# Side-chain chemistry of a minibinder against UPF0342 protein SZO_10960

A binder for UPF0342 protein SZO_10960, from Streptococcus equi subsp. zooepidemicus, faces a chemically mixed surface. Across the site's helices and a short loop, aromatic and aliphatic side chains lie among amides and carboxylates. The problem is to bury the nonpolar groups without stranding polar ones away from water or a bonding partner.

Target sequence: MSQDIYDYANKLERAVRALPEYRKALEAREEIKADEAASQLFDEFVAVQEKLQGLMQTGQLPTETEQADIQALSQKIEANDLLKGYFNAQQALSIYVNDIERIVFAPLKDLAK

Starting minibinder sequence: QLFYTMKEMIDEAENFVKHVTKRLGVPELFDKILKKNKEIIKEAKKHPKKINLFGRVKLQLELFQEAQKIIKEYNQ

A model of the two together, with the target as the first chain:
């Protein structure tokens, strides 16, 4: 009987979906979607995230206006319990994902030695 | 892009410092700015809330501001 590497991958996917941290992150995201103000604030955050990533990739500096806008957005986020809850849940989930990535890629890292 | 490691943040900062110092004509500031950015990233790692997605946005802003400060002081 041959071993199916993709069967292990499917089992891993189900295990990730079964994590309390995954379910908490999913629930937190759904709470944001159900709240108009939180949804708008989340969309503003995504736009800032994309802008900063682009600026870093191209070696550009944000303008004083852009910096002030990001600081104002940061204050709004810190005052929003739904967004804080999501970012905390997302961080907890990210620990598992980073550990899984490290384990899965260890054989490839060994080949490059 | 939900997850960032320390190595990824440092690699991103090195690319940023390379491009910004070249574009602004101050390649001699590469080492000074990169050293400062690395210090900021390492300090942030000590505080788990600073390294979630929201904390990363604030960290990136700090990296930009410190680079801008160093370049302004050099050009005075």
């Amino acid at each position: 009987m041959s071993q199916d590497i993709y069967d292990y991958a499917n089992k891993l996917e189900r295990a990730v979906r079964a994590l309390p941290e995954y379910r908490k992150a999913l629930e937190a995201r759904e709470e944001i979607k159900a709240d108009e103000a939180a949804s708008q604030l989340f969309d503003e955050f995504v736009a800032v995230q994309e802008k900063l990533q682009g600026l870093m990739q191209t070696g550009q500096l944000p303008t004083e206006t852009e910096q002030a806008d990001i600081q104002a957005l940061s204050q709004k986020i810190e005052a929003n319990d739904l967004l804080k809850g999501y970012f905390n849940a997302q961080q907890a989930l990210s620990i598992y994902v980073n550990d899984i990535e490290r384990i899965v890629f260890a054989p490839l890292k060994d080949l490059a030695k | 892009q939900l997850f960032y490691t320390m190595k990824e943040m440092i690699d991103e900062a090195e690319n940023f410092v390379k491009h910004v110092t070249k574009r602004l004509g101050v390649p001699e500031l590469f080492d000074k700015i990169l050293k400062k950015n690395k210090e900021i990233i390492k300090e942030a790692k000590k505080h788990p809330k600073k390294i979630n997605l929201f904390g990363r946005v604030k960290l990136q802003l700090e990296l930009f501001q410190e680079a801008q400060k160093i370049i302004k002081e050099y050009n005075q």

All structures and binding effects described here are computed, and none is measured. Each design is made from, and compared with, the best so far, called the reference. Edits always refer to the binder and carry forward only when their design becomes the reference.

## Design 1

The edits I51T, L53Q and F64W are predicted to diminish binding greatly. Binder Gln53 gains hydrogen bonds but puts an amide against target Phe45 and Phe87, while binder Trp64 meets the same neighbours with a larger ring. Buried polarity or crowding could be responsible.

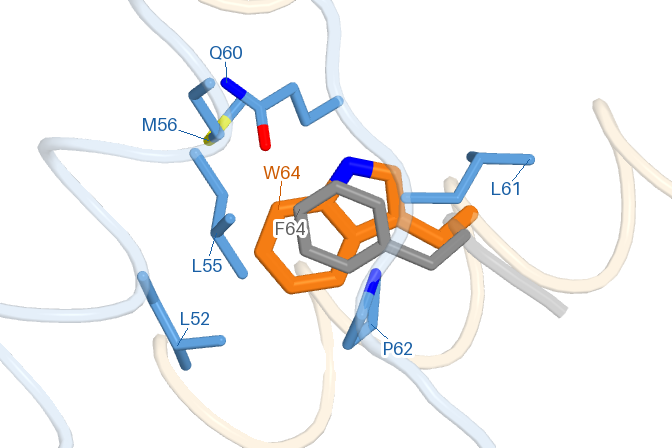
F64W near target Leu52, Met56 and Pro62, with the old side chain gray, the new one orange and target residues blue. Throughout, dashed lines are the polar contacts of just the one model drawn; the discussion ignores those that don't recur across predictions.

## Design 2

Together, Q1F, R23G and L63F are expected to hurt. Removing binder Arg23 sacrifices its hydrogen bond to the target's Gly59 backbone, and glycine tends to destabilize helices. These costs may outweigh the firmer contact of binder Phe63 with target Met56.

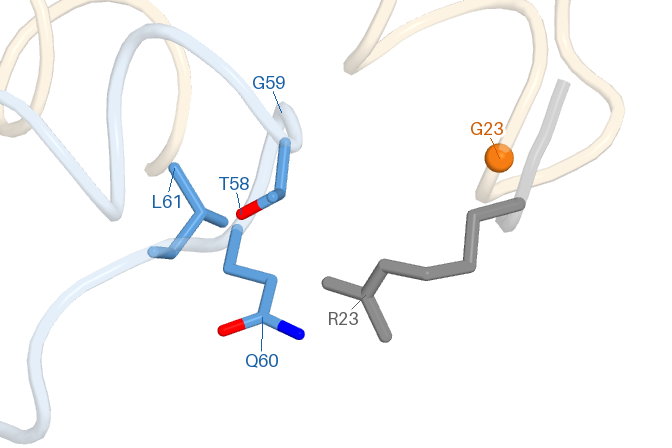
R23G beside target Thr58, Gly59 and Gln60.

## Design 3

Combining Q60I, L61T, F64N and Q65L is predicted to diminish binding sharply. No reliable complex emerges, so the new contacts are unknown. Binder Leu61 and Phe64 cover nonpolar surface in the reference, including target Ile70 and Leu55, which smaller polar residues probably suit poorly.

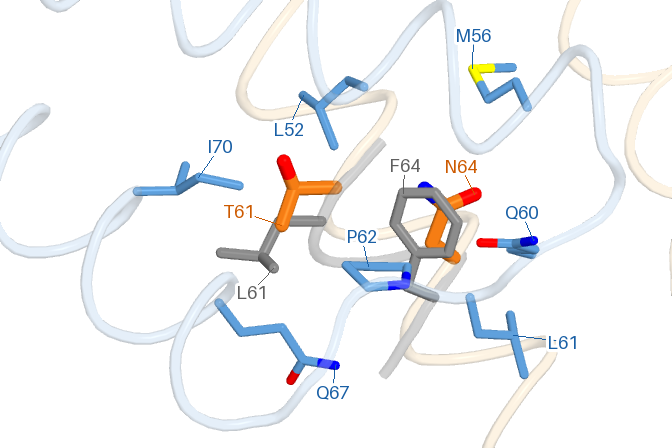
F64N and L61T with target Leu52, Met56 and Ile70.

## Design 4

Q1Y, V20T and F54V are expected to hurt considerably. Binder Val54 no longer reaches target Phe45, suggesting that the lost aromatic packing matters. Binder Thr20 gains a hydrogen bond to the target's Gly59 backbone but leaves target Leu61, another possible cost.

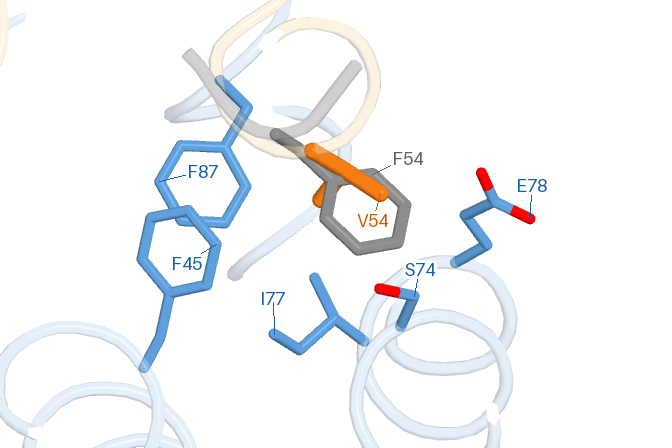
F54V among target Phe45, Ile77 and Phe87.

## Design 5

With H19N, L53P, F54Y and F64I, predicted binding is essentially unchanged, and the reference stands. Binder Tyr54 preserves the ring's packing and adds hydrogen bonds to target Ser74 and Glu78, whereas binder Ile64 loses target Leu52, Leu55 and Leu61. Gains and losses may cancel.

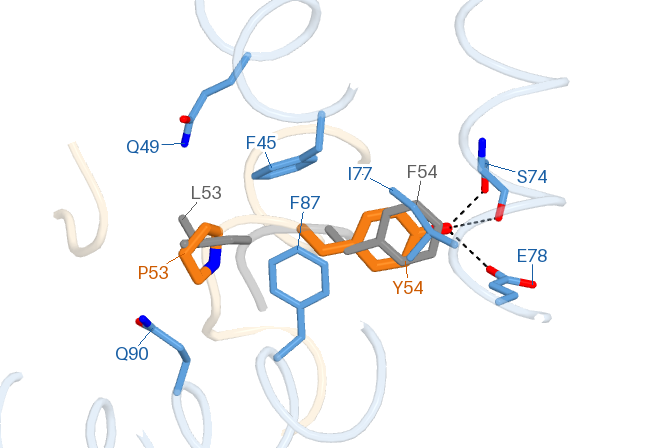
F54Y and L53P near target Phe45, Ser74 and Glu78.

## Design 6

P48Y, K49P, Q68E and N75L are predicted to boost binding, and this design becomes the reference. Binder Tyr48 settles against target Gln91, and binder Pro49 against target Ile95 and Asn98, where their predecessors made little contact. The unedited binder Lys50 gains a salt bridge to target Glu101, and binder Glu68 a hydrogen bond to target Gln67. A better-seated loop is a plausible explanation, although no edit is isolated.

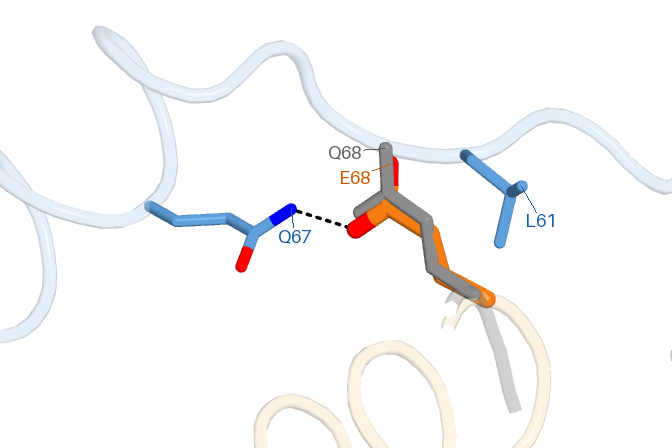
Q68E beside target Leu61 and Gln67.

## Design 7

Adding H19D, L24F and L53P is expected to help, and all three carry forward. Binder Phe24 rests on target Leu61, which the leucine only grazes. Binder Pro53 keeps contact with target Phe45 and may stiffen the start of the binder's third helix, a natural place for proline. Binder Asp19 remains peripheral.

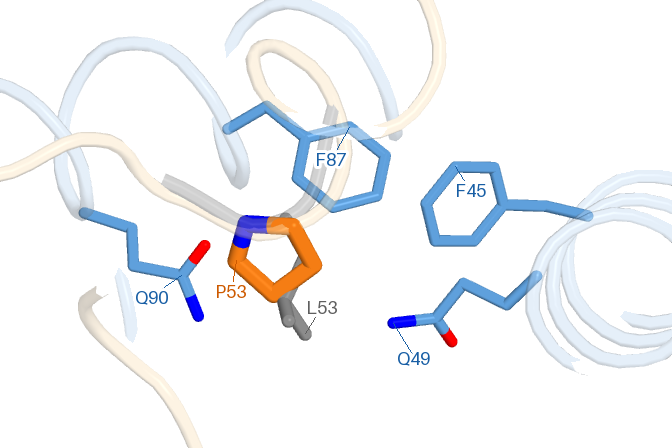
L53P with target Phe45, Phe87 and Gln90.

## Design 8

The set P27E, E28D, N37L and Q60I is predicted to diminish binding. The first three edits lie in the second helix, off the interface, and binder Ile60 retains glutamine's contacts with target Leu52 and Met56. Binder Phe16 and Val20 lose target Leu61, but the edited residues' own contacts offer no explanation.

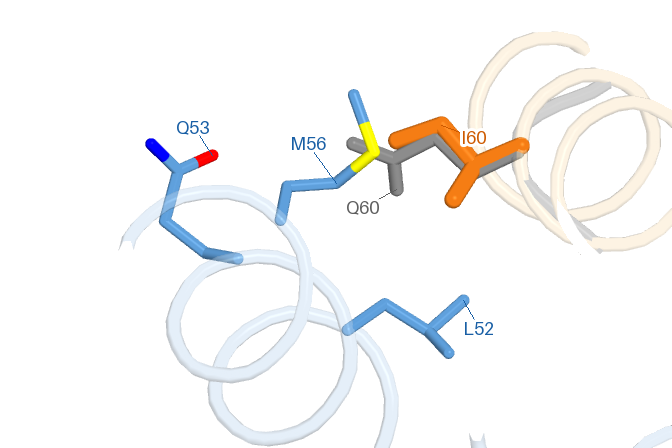
Q60I beside target Leu52, Gln53 and Met56.

## Design 9

D19N, P27E, Y48P and R56L are expected to hurt severely. Binder Asn19 gains a hydrogen bond to the target's Gln57 backbone, but replacing binder Tyr48 removes its packing against target Gln91 and Ile95. That loss, or the constraint of consecutive prolines, may unsettle the loop.

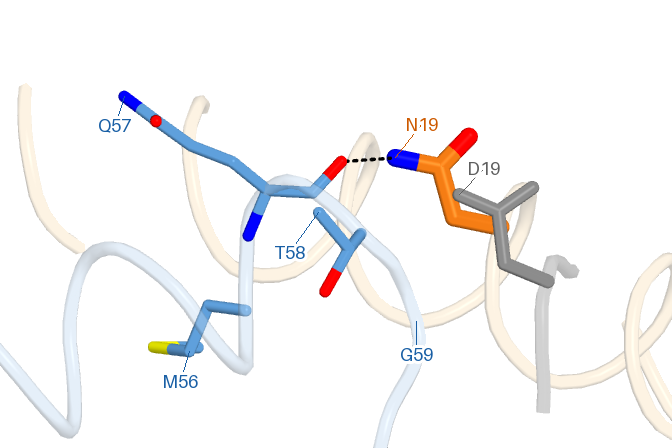
D19N near target Gln57, Thr58 and Gly59.

## Design 10

For D19S, R23L, Q60Y and L63Y, the prediction is greatly diminished binding. Binder Leu23 cannot donate arginine's hydrogen bonds to the backbone of target Thr58 and Gly59, a likely cost that echoes R23G. Both new tyrosines touch target Met56 and might also crowd it.

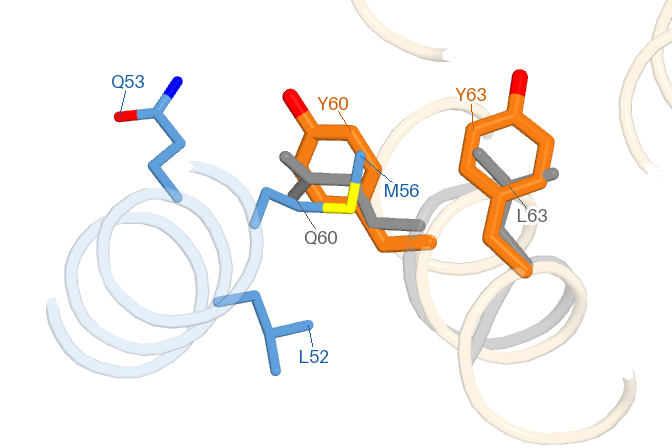
Q60Y and L63Y with target Leu52, Gln53 and Met56.

## Design 11

Introducing K50S, F54L and L61T is expected to hurt substantially. Binder Ser50 makes hydrogen bonds but forfeits the salt bridge to target Glu101. Binder Leu54 loses target Ser74 and Glu78, and binder Thr61 scarcely reaches target Ile70. Each shortened side chain could contribute.

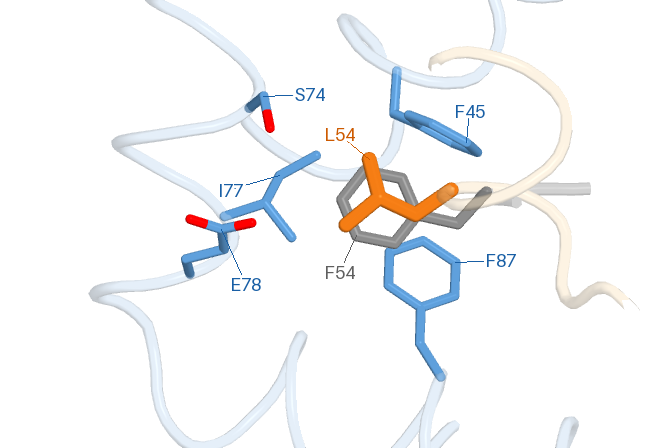
F54L among target Phe45, Ser74 and Glu78.

## Design 12

D19S, K50I, V57W and K58Y are predicted to diminish binding steeply. Binder Trp57 reaches more nonpolar surface than valine, but replacing the lysines removes salt bridges to target Glu101 and Glu78. Lost charge pairing or excess bulk may outweigh the added packing.

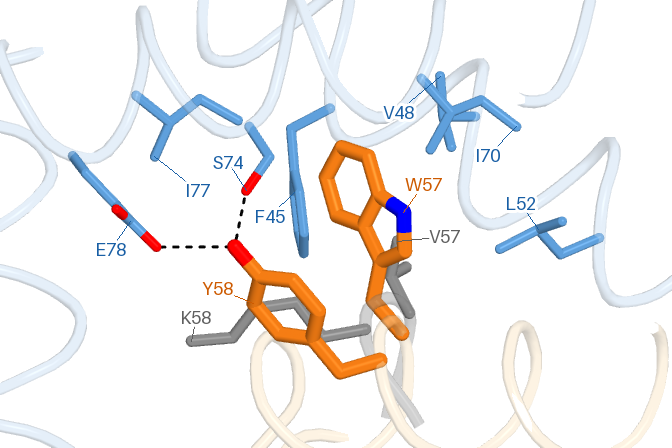
V57W and K58Y near target Phe45, Ile70 and Glu78.

## Design 13

D19N, V20L and L75R leave predicted binding about level and are not retained. Binder Leu20 touches target Gly59 and Leu61 just as valine does. Binder Asn19 gains a hydrogen bond to the target backbone while binder Arg23 loses one, perhaps an even trade.

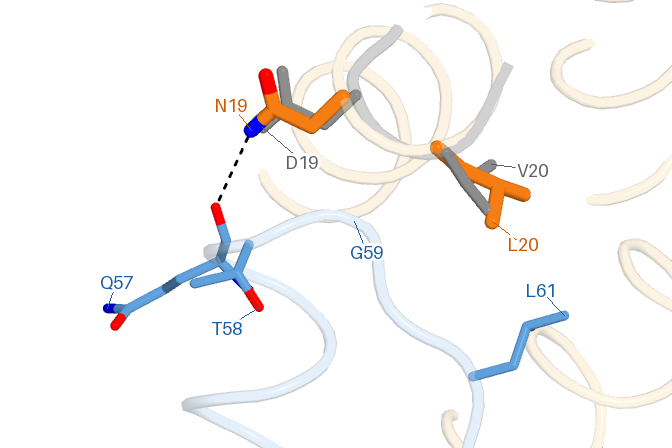
V20L and D19N beside target Gln57, Gly59 and Leu61.

## Design 14

The edits L2Q, F3S, V20N and I51T are expected to hurt greatly. The binder cannot be placed with confidence, so only the old contacts offer clues. Binder Phe3 covers target Leu93 and Val97, and binder Val20 meets target Leu61. Polar replacements probably serve these hydrophobic surfaces badly.

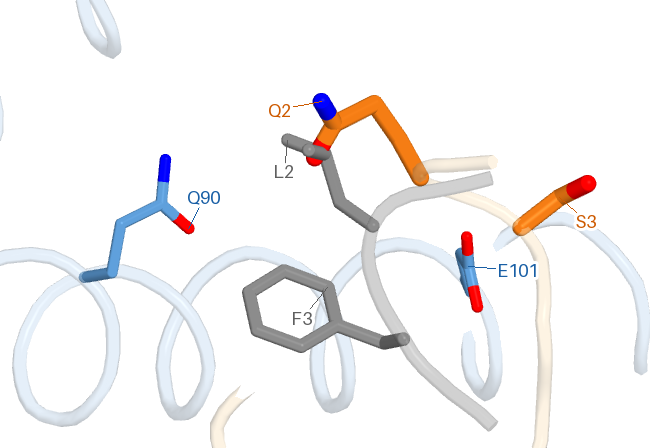
F3S and L2Q near target Gln90 and Glu101, with the old binder superimposed on the new pose.

## Design 15

M9I, D11N, V20L and K45F are predicted to boost binding slightly, making this the reference. Of the edited residues, only Leu20 steadily touches the target, and its partners are unchanged. Binder Lys72 gains a salt bridge to target Glu64. Since V20L also appears in the neutral design 13, the benefit may be indirect.

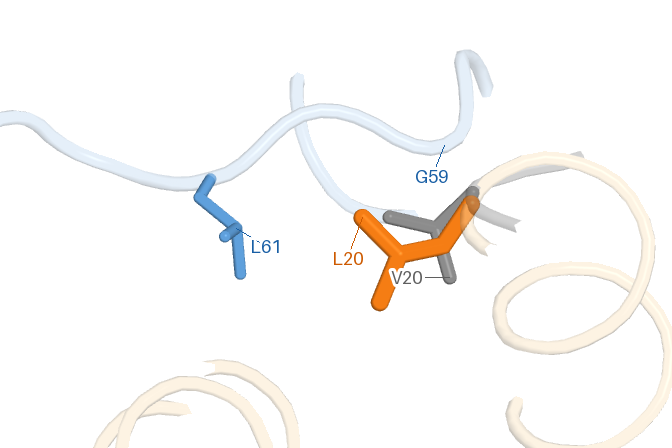
V20L beside target Gly59 and Leu61.

## Design 16

D19N, N52Q, K58N and Q60L are expected neither to help nor to hurt, so the reference stays. Binder Gln52 and Leu60 keep the earlier packing, although position 52 loses hydrogen bonds. Binder Asn58 trades the salt bridge with target Glu78 for a hydrogen bond to target Ser74, suggesting that this charge pair is replaceable.

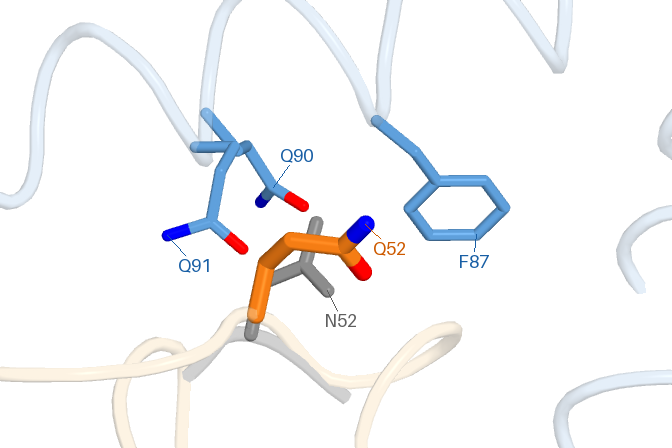
N52Q with target Phe87, Gln90 and Gln91.

## Design 17

Together, D19A, Y48D, F64I and Q76S are predicted to diminish binding slightly. Binder Asp48 loses target Ile95 and only brushes target Gln91, while binder Ile64 again misses the target leucines. Both changes suggest a modest advantage for broad aromatic side chains.

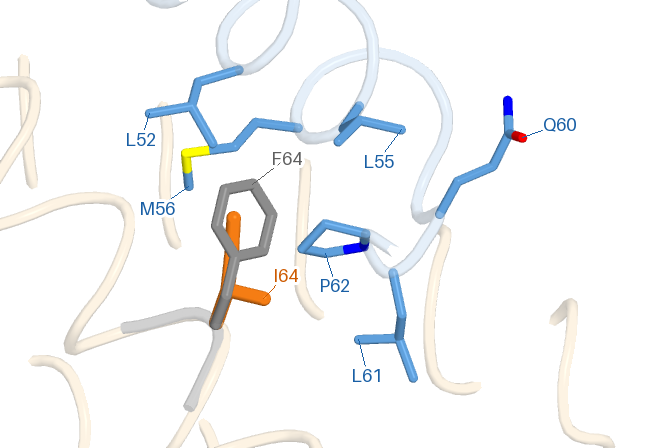
F64I among target Leu52, Leu55, Met56 and Leu61.

## Design 18

L20Y, P49M, K50L and N52S are expected to hurt severely. Binder Leu50 keeps its backbone hydrogen bonds but cannot pair with target Glu101. Binder Met49 loses target Ile95, and binder Ser52 loses hydrogen bonds to target Phe87 and Gln90. A weakened loop is the likely cause.

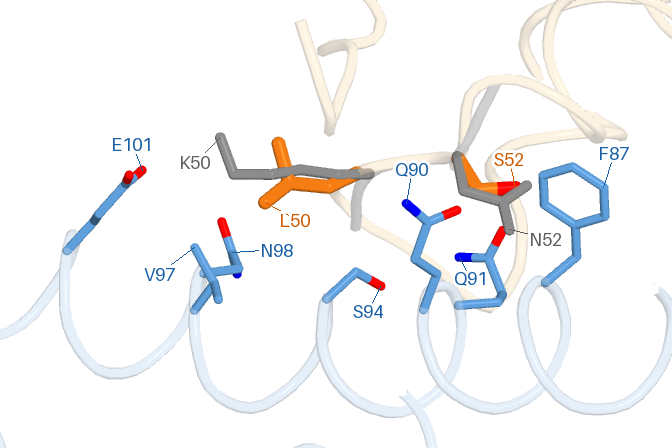
K50L and N52S near target Gln90, Gln91 and Glu101.

## What the target wants from a binder

Design 15 is the best overall and is predicted to bind far better than the start. It accumulates the edits of designs 6, 7 and 15.

Final sequence: QLFYTMKEIINEAENFVKDLTKRFGVPELFDKILKKNKEIIKEAFKHYPKINPFGRVKLQLELFQEAEKIIKEYLQ

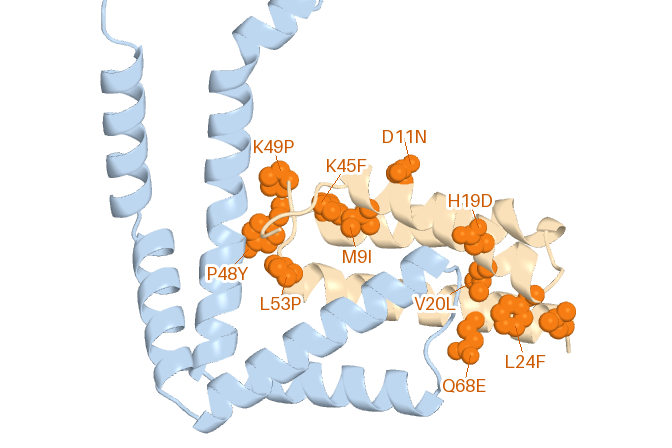
The final complex, with the target pale blue, the binder pale orange and side chains that differ from the start as orange spheres.

Because edits come in groups, preferences at single positions remain inferences. On the binder's third helix, the predictions favor an aromatic ring at 54 spanning target Phe45 to Glu78, and phenylalanine at 64 against the patch around target Met56. Between them, binder Val57 and Leu61 supply aliphatic packing, and proline suits the helix start at 53.

Around this core, the predictions favor binder Tyr48 and Pro49 against target Ile95, binder Lys50 paired with target Glu101, and binder Arg23 donating hydrogen bonds to the target backbone. They also favor binder Phe3 over target Leu93 and Val97, and nonpolar residues at binder positions 20 and 24 beside target Leu61.

The predictions disfavor small polar residues at binder positions 3, 20, 61 and 64, removal of the ring at 54, and uncharged replacements at 23 or 50. Tryptophan at 57 or 64 appears only in designs predicted to bind far worse, a caution against adding bulk where a side chain already fits.